# Reshaping a Nanobody Interface, Edit by Edit: Lecture Notes

The target is 30S ribosomal protein S8 from an unclassified member of Candidatus Micrarchaeota.

Target sequence, possibly one domain of the protein: MADLFADMLNVVKTSERANKRECFVRRSALILLVLKLLQENNYVGDIEIVDESKGGKVKVALLSRINDCSVIKPRMSVKVTAWPEYESLYLPAPTVGLLIVSTPAGVITNRAAREKKIGGRLLAYVY

Starting binder, a nanobody, numbered sequentially along the chain shown: QVQLQESGGGLVQAGGSLRLSCAASGRTDGILPMGWFRQAPGKEREFVAAVGWPGGGTYNADSVKGRFTISRDNAKNTVSLQMNSLKPEDTAVYYCAAEYFDDDSGELIDYWGQGTQVTVSS

All structures and binding outcomes in these notes are computed by a prediction model, and none is measured.

## Isoleucine 31 to leucine

The first variant changes isoleucine 31 to leucine, in the binder's CDR1. It is predicted to destabilize the complex strongly, so the starting design remains the reference. In the reference, Ile31 packs against Gly106 and Val107 of the target. With leucine, the model finds no binding pose it can trust, so there are no new contacts to compare. The two side chains are equally large and equally hydrophobic, differing only in where they branch. The old contacts alone do not explain so large a penalty.

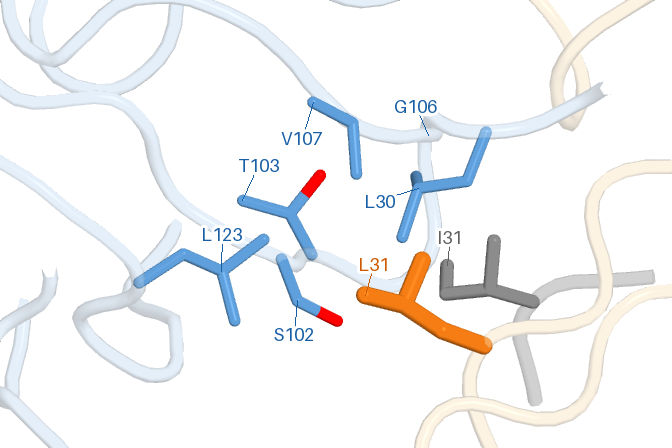
Binder edit Ile31 to Leu near target residues Gly106 and Val107, with the old side chain in gray, the new one in orange and the target's residues in blue. In every panel, a dashed line is a polar contact in that particular model; the discussion ignores those that don't recur across predictions.

## Glycine 56 to valine

This edit places valine at position 56 in CDR2. It is computed to be highly unfavorable, and the reference does not change. Gly56 of the binder makes only slight contact with the target's Leu33 and Lys36. The valine variant has no reliable predicted pose. Glycine has no side chain, so a likely reason is that valine adds bulk where the two surfaces already run close together.

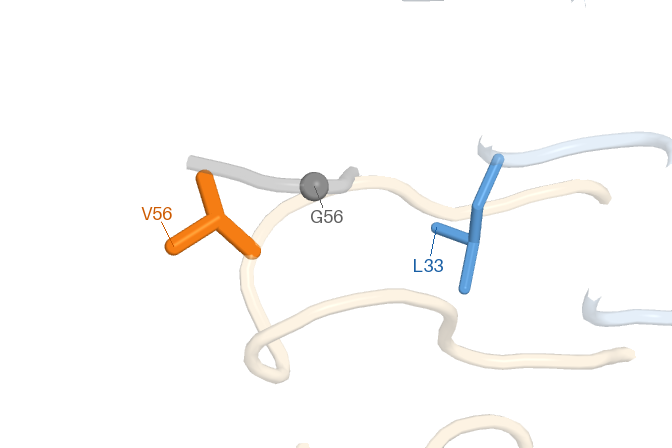
Binder edit Gly56 to Val, laid onto the earlier design's pose, near target residue Leu33.

## Glycine 52 to valine

Glycine 52, also in CDR2, becomes valine. Computed binding goes down by a large margin, and the reference stays in place. Gly52 lies lightly against the target's Leu33, and once valine replaces it the predicted placement is lost. Valine is hydrophobic, as is Leu33, so polarity is an unlikely culprit. The added size is the more plausible one.

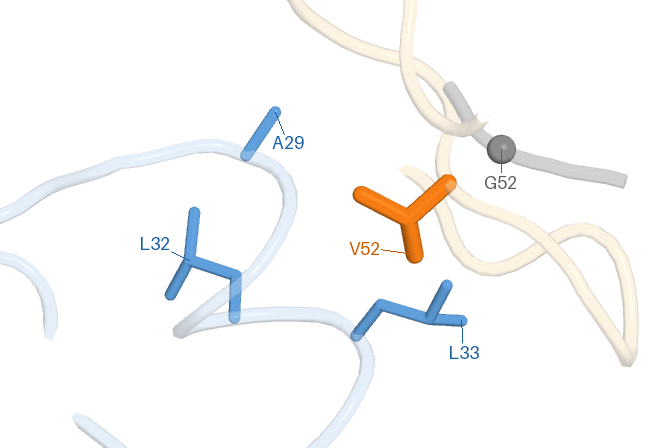
Binder edit Gly52 to Val near target residues Ala29, Leu32 and Leu33.

## Tyrosine 59 to glutamine

At the end of CDR2, tyrosine 59 is changed to glutamine. The variant is predicted to destabilize the complex severely, and the reference is kept. In the reference, the Tyr59 side chain hydrogen-bonds to the backbone of the target's Leu32 and packs on Leu32 and Ile49. Glutamine can still form hydrogen bonds, but it has no aromatic ring to lay against these hydrophobic residues. That loss may be why no dependable pose emerges.

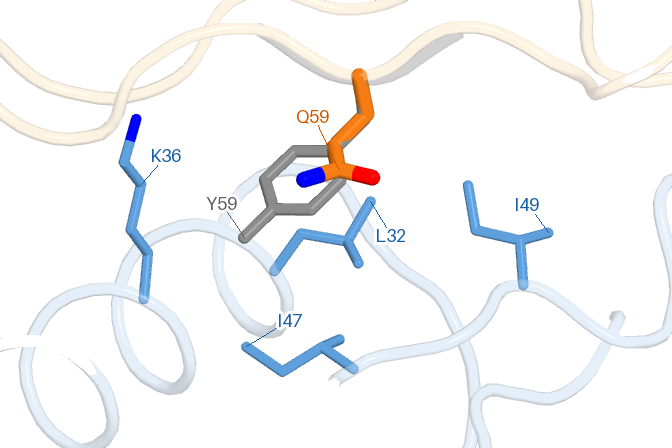
Binder edit Tyr59 to Gln, laid onto the earlier design's pose, near target residues Leu32, Lys36, Ile47 and Ile49.

## Glutamate 99 to asparagine

The next edit is in CDR3, glutamate 99 to asparagine. It is computed to be strongly unfavorable, leaving the reference unchanged. The Glu99 side chain hydrogen-bonds to the target's Ser28 and to the backbone of Ala29 and Leu30, while also packing on Ser28 and Ala29. Asparagine is polar too, but it is shorter and carries no charge. Either difference could cost it this network, and the model offers no trustworthy pose to show which matters.

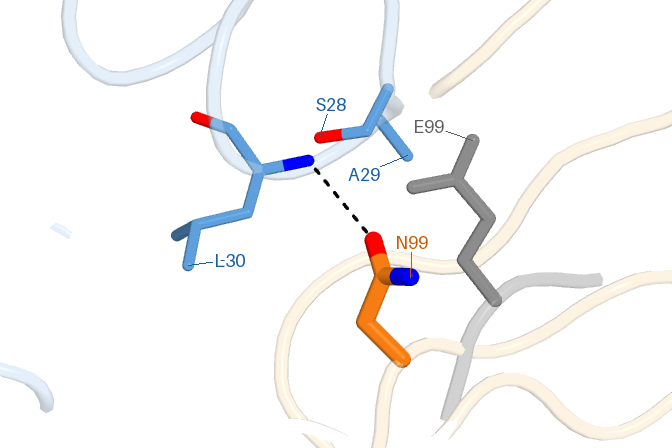
Binder edit Glu99 to Asn near target residues Ser28, Ala29 and Leu30.

## Tyrosine 59 to lysine

Here position 59 is revisited, with tyrosine going to lysine. Computed binding again goes down sharply, and the reference holds. The contacts at stake are the same: a hydrogen bond to the backbone of the target's Leu32, and packing on Leu32 and Ile49. Lysine is long but charged, and like glutamine it lacks a ring. Both replacements leave the model without a confident arrangement, which fits the idea that this spot relies on the aromatic side chain.

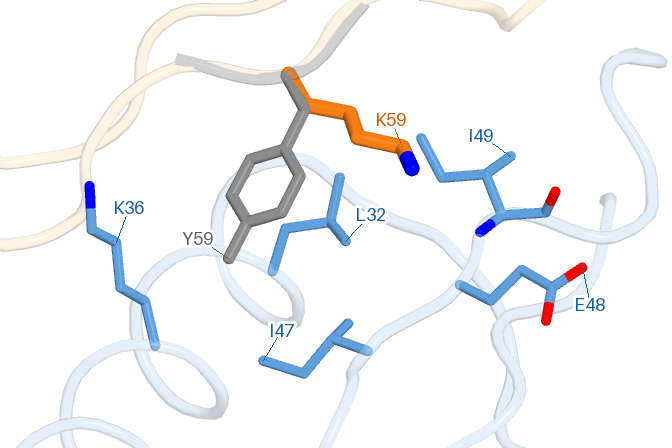
Binder edit Tyr59 to Lys, laid onto the earlier design's pose, near target residues Leu32, Lys36, Ile47, Glu48 and Ile49.

## Aspartate 104 to phenylalanine

This variant swaps aspartate 104 in CDR3 for phenylalanine. It is predicted to stabilize the complex, a plain improvement, and it becomes the new reference. Asp104 forms a salt bridge with the target's Arg121, whereas Phe104 makes no lasting contact with the target at all.

The difference appears elsewhere, because the whole pose shifts. Binder Leu32 now packs on the target's Leu30, Pro54 packs on Pro104, and Gly56 gains a backbone-to-backbone hydrogen bond with Ala105. In exchange, Ile31 no longer packs on Val107, Trp53 no longer packs on Leu33, and Phe47 loses a backbone hydrogen bond with Glu52. The new contacts may outweigh the lost ones, but nothing at position 104 itself explains the gain.

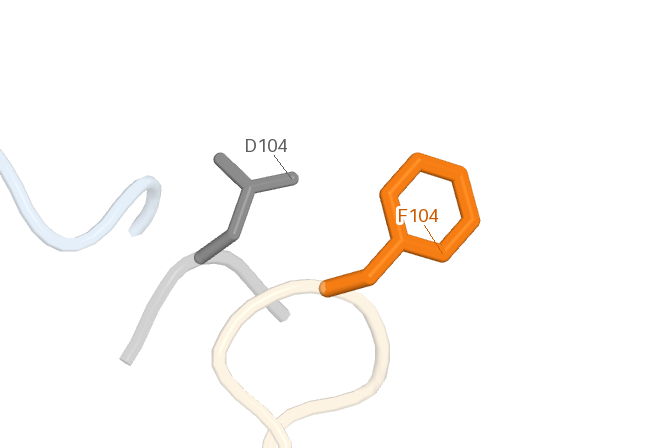
Binder edit Asp104 to Phe, with the old binder laid onto the new pose; no target residue is close enough to be drawn.

## Glycine 55 to asparagine

In CDR2, glycine 55 is changed to asparagine. The variant is computed to be far less favorable than the new reference, which therefore stands. Gly55 lightly touches Ala105, Gly106 and Val107 of the target. With asparagine the predicted pose becomes unreliable. A larger, polar side chain probably fits poorly against a stretch of target this close and this lacking in polar side chains.

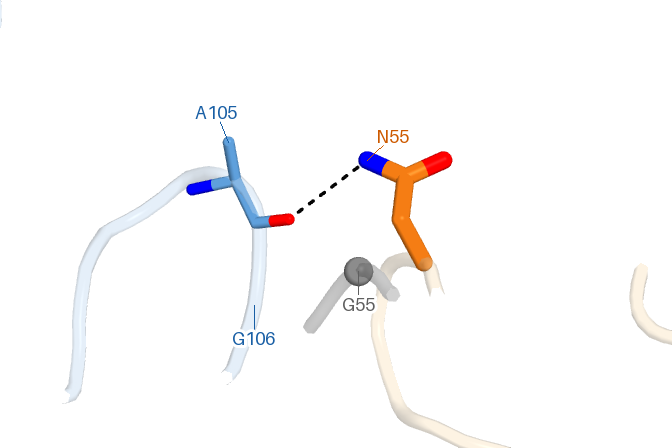
Binder edit Gly55 to Asn near target residues Ala105 and Gly106.

## Glutamate 99 to aspartate

Glutamate 99 returns, this time going to aspartate. The edit is predicted to destabilize the complex strongly, and the reference is retained. Glu99 still hydrogen-bonds to the target's Ser28 and to the backbone of Ala29 and Leu30. Aspartate keeps the negative charge but is one carbon shorter, and the model again finds no convincing pose. Charge alone is evidently not enough in these predictions. Asparagine is just as short, so reach is a reason that suits both variants.

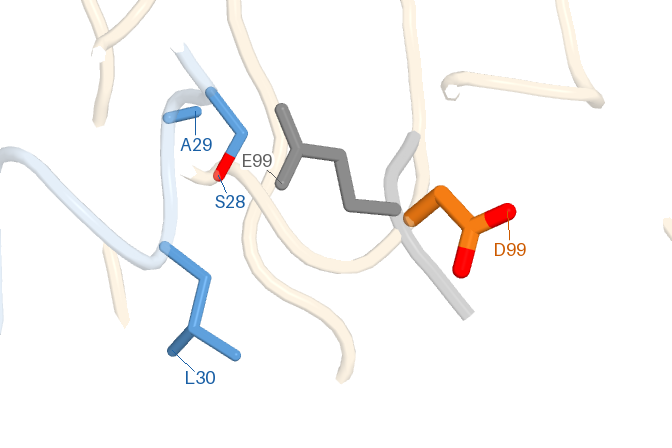
Binder edit Glu99 to Asp, laid onto the earlier design's pose, near target residues Ser28, Ala29 and Leu30.

## Glycine 106 to valine

Glycine 106 of the binder, in CDR3, becomes valine. Computed binding goes down greatly, so the reference remains. This glycine sits lightly beside the target's Asp3 and Lys73, both charged. Valine brings bulk and a hydrophobic surface to that polar corner, and either could be unwelcome. No reliable pose is available to separate the two.

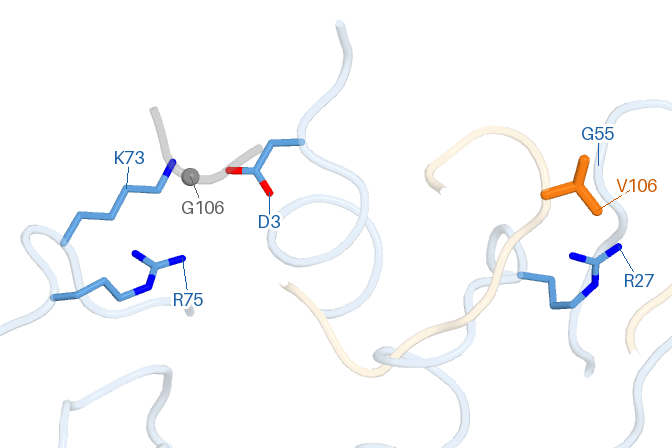
Binder edit Gly106 to Val, laid onto the earlier design's pose, near target residues Asp3, Arg27, Gly55, Lys73 and Arg75.

## Serine 105 to asparagine

The neighboring residue in CDR3, serine 105, is changed to asparagine. It is computed to be very unfavorable, and the reference is not replaced. Ser105 has no lasting contact with the target, and the variant yields no pose worth interpreting. Both side chains are polar and uncharged, with asparagine the larger. The contacts do not explain this result.

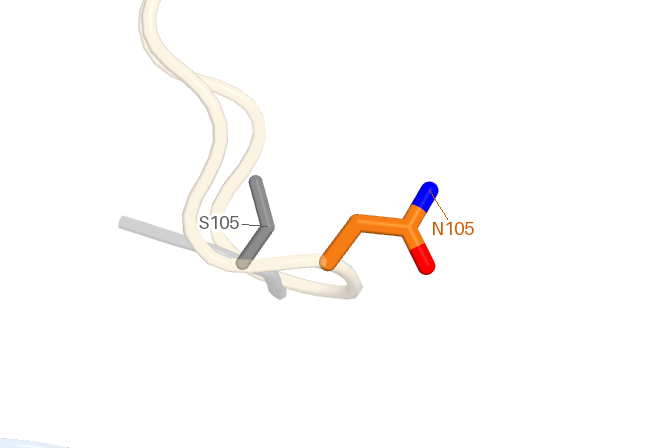
Binder edit Ser105 to Asn, laid onto the earlier design's pose; no target residue is close enough to be drawn.

## Leucine 32 to valine

In CDR1, leucine 32 is shortened to valine. The prediction is a strongly destabilized complex, and the reference carries on. Leu32 of the binder packs on the target's Leu30, a contact that arrived with Phe104. Valine is still hydrophobic but smaller, so it may fill the space against Leu30 less well. The model no longer settles on a credible pose.

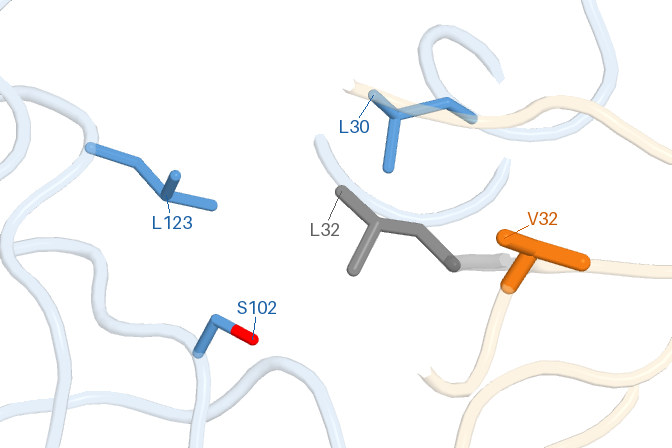
Binder edit Leu32 to Val, laid onto the earlier design's pose, near target residues Leu30, Ser102 and Leu123.

## Phenylalanine 101 to valine

Phenylalanine 101, in CDR3, is changed to valine. Computed binding goes down by a wide margin, with no change of reference. Phe101 packs on the target's Arg75 in the reference. Valine gives up both the aromatic ring and much of the surface available for packing, which may be why the predicted complex loses its definition.

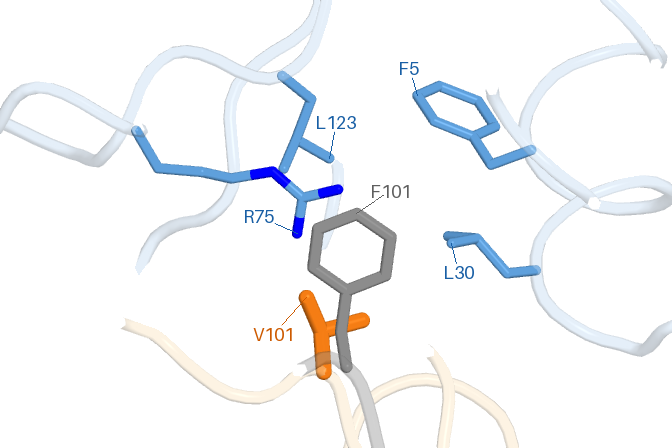
Binder edit Phe101 to Val near target residues Phe5, Leu30, Arg75 and Leu123.

## Glycine 57 to leucine

Another CDR2 glycine, at position 57, becomes leucine. This is predicted to be heavily destabilizing, and the reference survives. Gly57 only grazes the target's Leu33. Leucine could in principle offer that residue a hydrophobic partner, yet no sound pose results. As with valine at positions 52 and 56, excess bulk is the simplest inference.

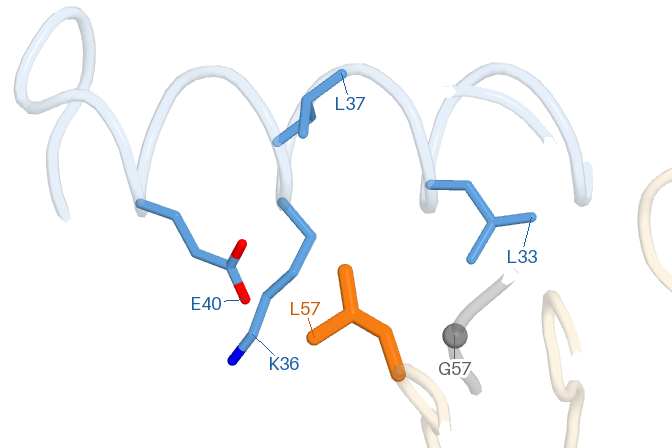
Binder edit Gly57 to Leu near target residues Leu33, Lys36, Leu37 and Glu40.

## Leucine 108 to isoleucine

Late in CDR3, leucine 108 is changed to isoleucine. The variant is computed to be much less favorable, and the reference stays. This time the new contacts can be read. Leu108 packs on the target's Leu30, and Ile108 packs on both Leu4 and Leu30.

The pose also shifts. Arg45 and Phe47 gain backbone-to-backbone hydrogen bonds with Lys54 and Glu52, and the Tyr59 side chain regains its hydrogen bond to the backbone of Leu32. Meanwhile, binder Leu32 and Pro33 both stop packing on the target's Leu30, and Glu44 leaves Ser53. Weaker packing around Leu30 may contribute, but this mixed tally does not account for so large a drop.

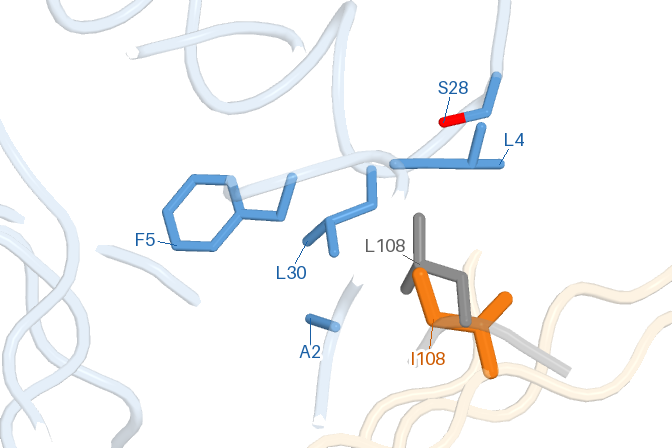
Binder edit Leu108 to Ile near target residues Ala2, Leu4, Phe5, Ser28 and Leu30.

## Proline 33 to alanine

Proline 33, in CDR1, becomes alanine. The edit is predicted to stabilize the complex, a plain gain, and this variant becomes the reference. Pro33 packs on the target's Ala29 and Leu30, and Ala33 keeps both contacts. In addition, the binder's Ala50 now packs on the target's Leu33. A smaller side chain at position 33 may let the surfaces settle closer together, which would suit this hydrophobic patch.

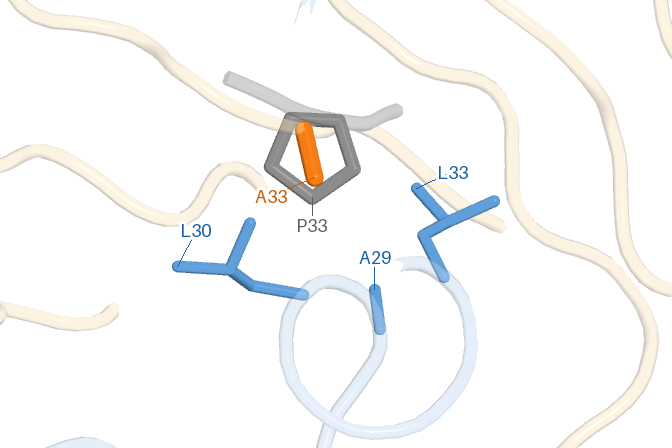
Binder edit Pro33 to Ala near target residues Ala29, Leu30 and Leu33.

## Glutamate 107 to valine

In CDR3, glutamate 107 is changed to valine. Computed binding goes up clearly, and the variant is carried forward as the reference. Glu107 has only slight contact with the target's Met1 and Ala2, while Val107 packs on Asp3. Removing a negative charge close to an acidic residue is a plausible benefit.

Binder Phe101 also gains packing on the target's Phe5, Leu30 and Leu123. The costs are Glu99's packing on Leu30 and the salt bridge between binder Asp103 and target Arg121.

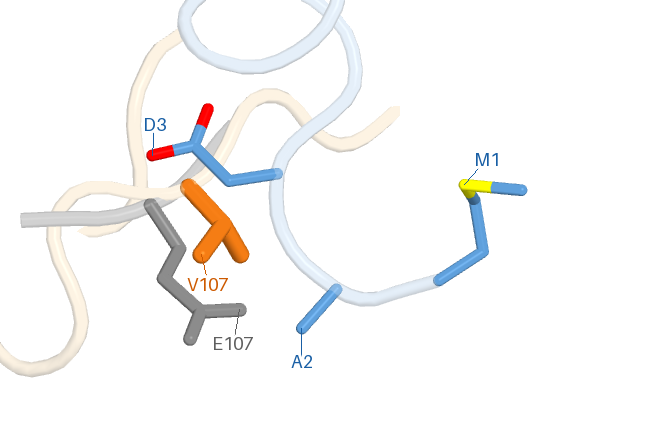
Binder edit Glu107 to Val near target residues Met1, Ala2 and Asp3.

## Glycine 55 to aspartate

Glycine 55 is edited again, now to aspartate. The variant is predicted to destabilize the complex strongly, so the reference is unchanged. Gly55 lightly touches the target's Ala105, Gly106 and Val107, whereas Asp55 packs on Ala105.

Some contacts appear: Tyr59 packs on Ile49, Glu99 packs on Leu30, and Asp103 recovers its salt bridge with Arg121. Others vanish: Phe37's packing on Arg27, Gly56's backbone hydrogen bond with Ala105, and Phe101's packing on Phe5. Asparagine fails here too, so a polar side chain of any charge seems poorly suited to this position.

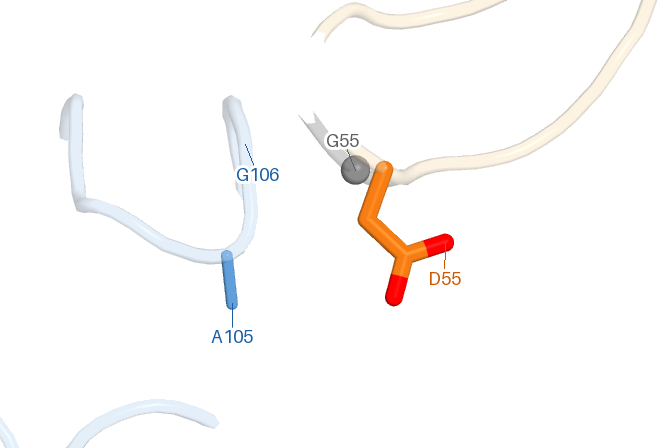
Binder edit Gly55 to Asp near target residues Ala105 and Gly106.

## The best design

The best design overall carries three edits: aspartate 104 to phenylalanine, proline 33 to alanine and glutamate 107 to valine. Its computed binding is far better than that of the starting nanobody, and its predicted interface is confident.

Final binder sequence: QVQLQESGGGLVQAGGSLRLSCAASGRTDGILAMGWFRQAPGKEREFVAAVGWPGGGTYNADSVKGRFTISRDNAKNTVSLQMNSLKPEDTAVYYCAAEYFDDFSGVLIDYWGQGTQVTVSS

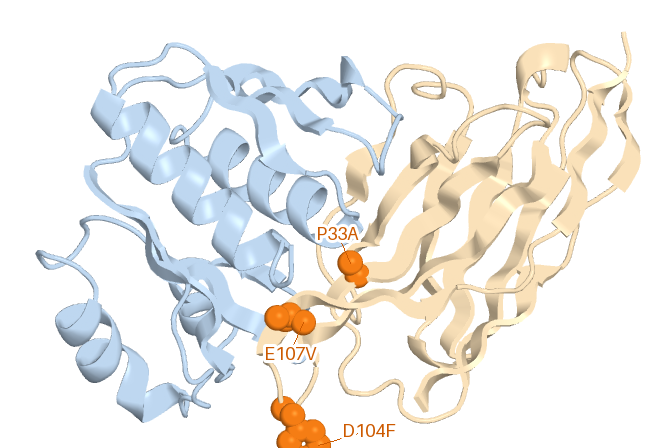
The whole final complex, with the target in pale blue, the binder in pale orange and the side chains that differ from the start shown as orange spheres.

## What this target wants from a binder

The predictions favor a hydrophobic core around the target's Leu30, with a few well-placed polar contacts. In the final design, binder Leu32, Ala33, Phe101 and Leu108 all pack on Leu30. Position 101 appears to need a large aromatic side chain, since valine fails there. Positions 32 and 108 favor leucine over the one close relative tried at each. Position 31 also favors its original isoleucine over leucine, though the reason is unclear. At position 33, small alanine is preferred to proline.

Position 59 calls for tyrosine, which packs on Leu32, Lys36 and Ile47 of the target in the final design. Neither glutamine nor lysine can stand in for it. Position 99 calls for glutamate, whose side chain bonds to Ser28 and to the backbone of Ala29 and Leu30. Both shorter replacements fail, with or without the charge.

The predictions also favor leaving the glycines alone. Every side chain tried at binder positions 52, 55, 56, 57 and 106 is strongly unfavorable, whether hydrophobic or polar. Close approach of the two surfaces is the likely reason.

Near the target's Asp3, valine at position 107 is preferred to glutamate. Salt bridges to Arg121 look dispensable: the predictions improve as they disappear, and regaining one does not rescue aspartate 55. Phenylalanine 104 is favored even without a lasting contact of its own, so its benefit is best treated as an observation and not a rule.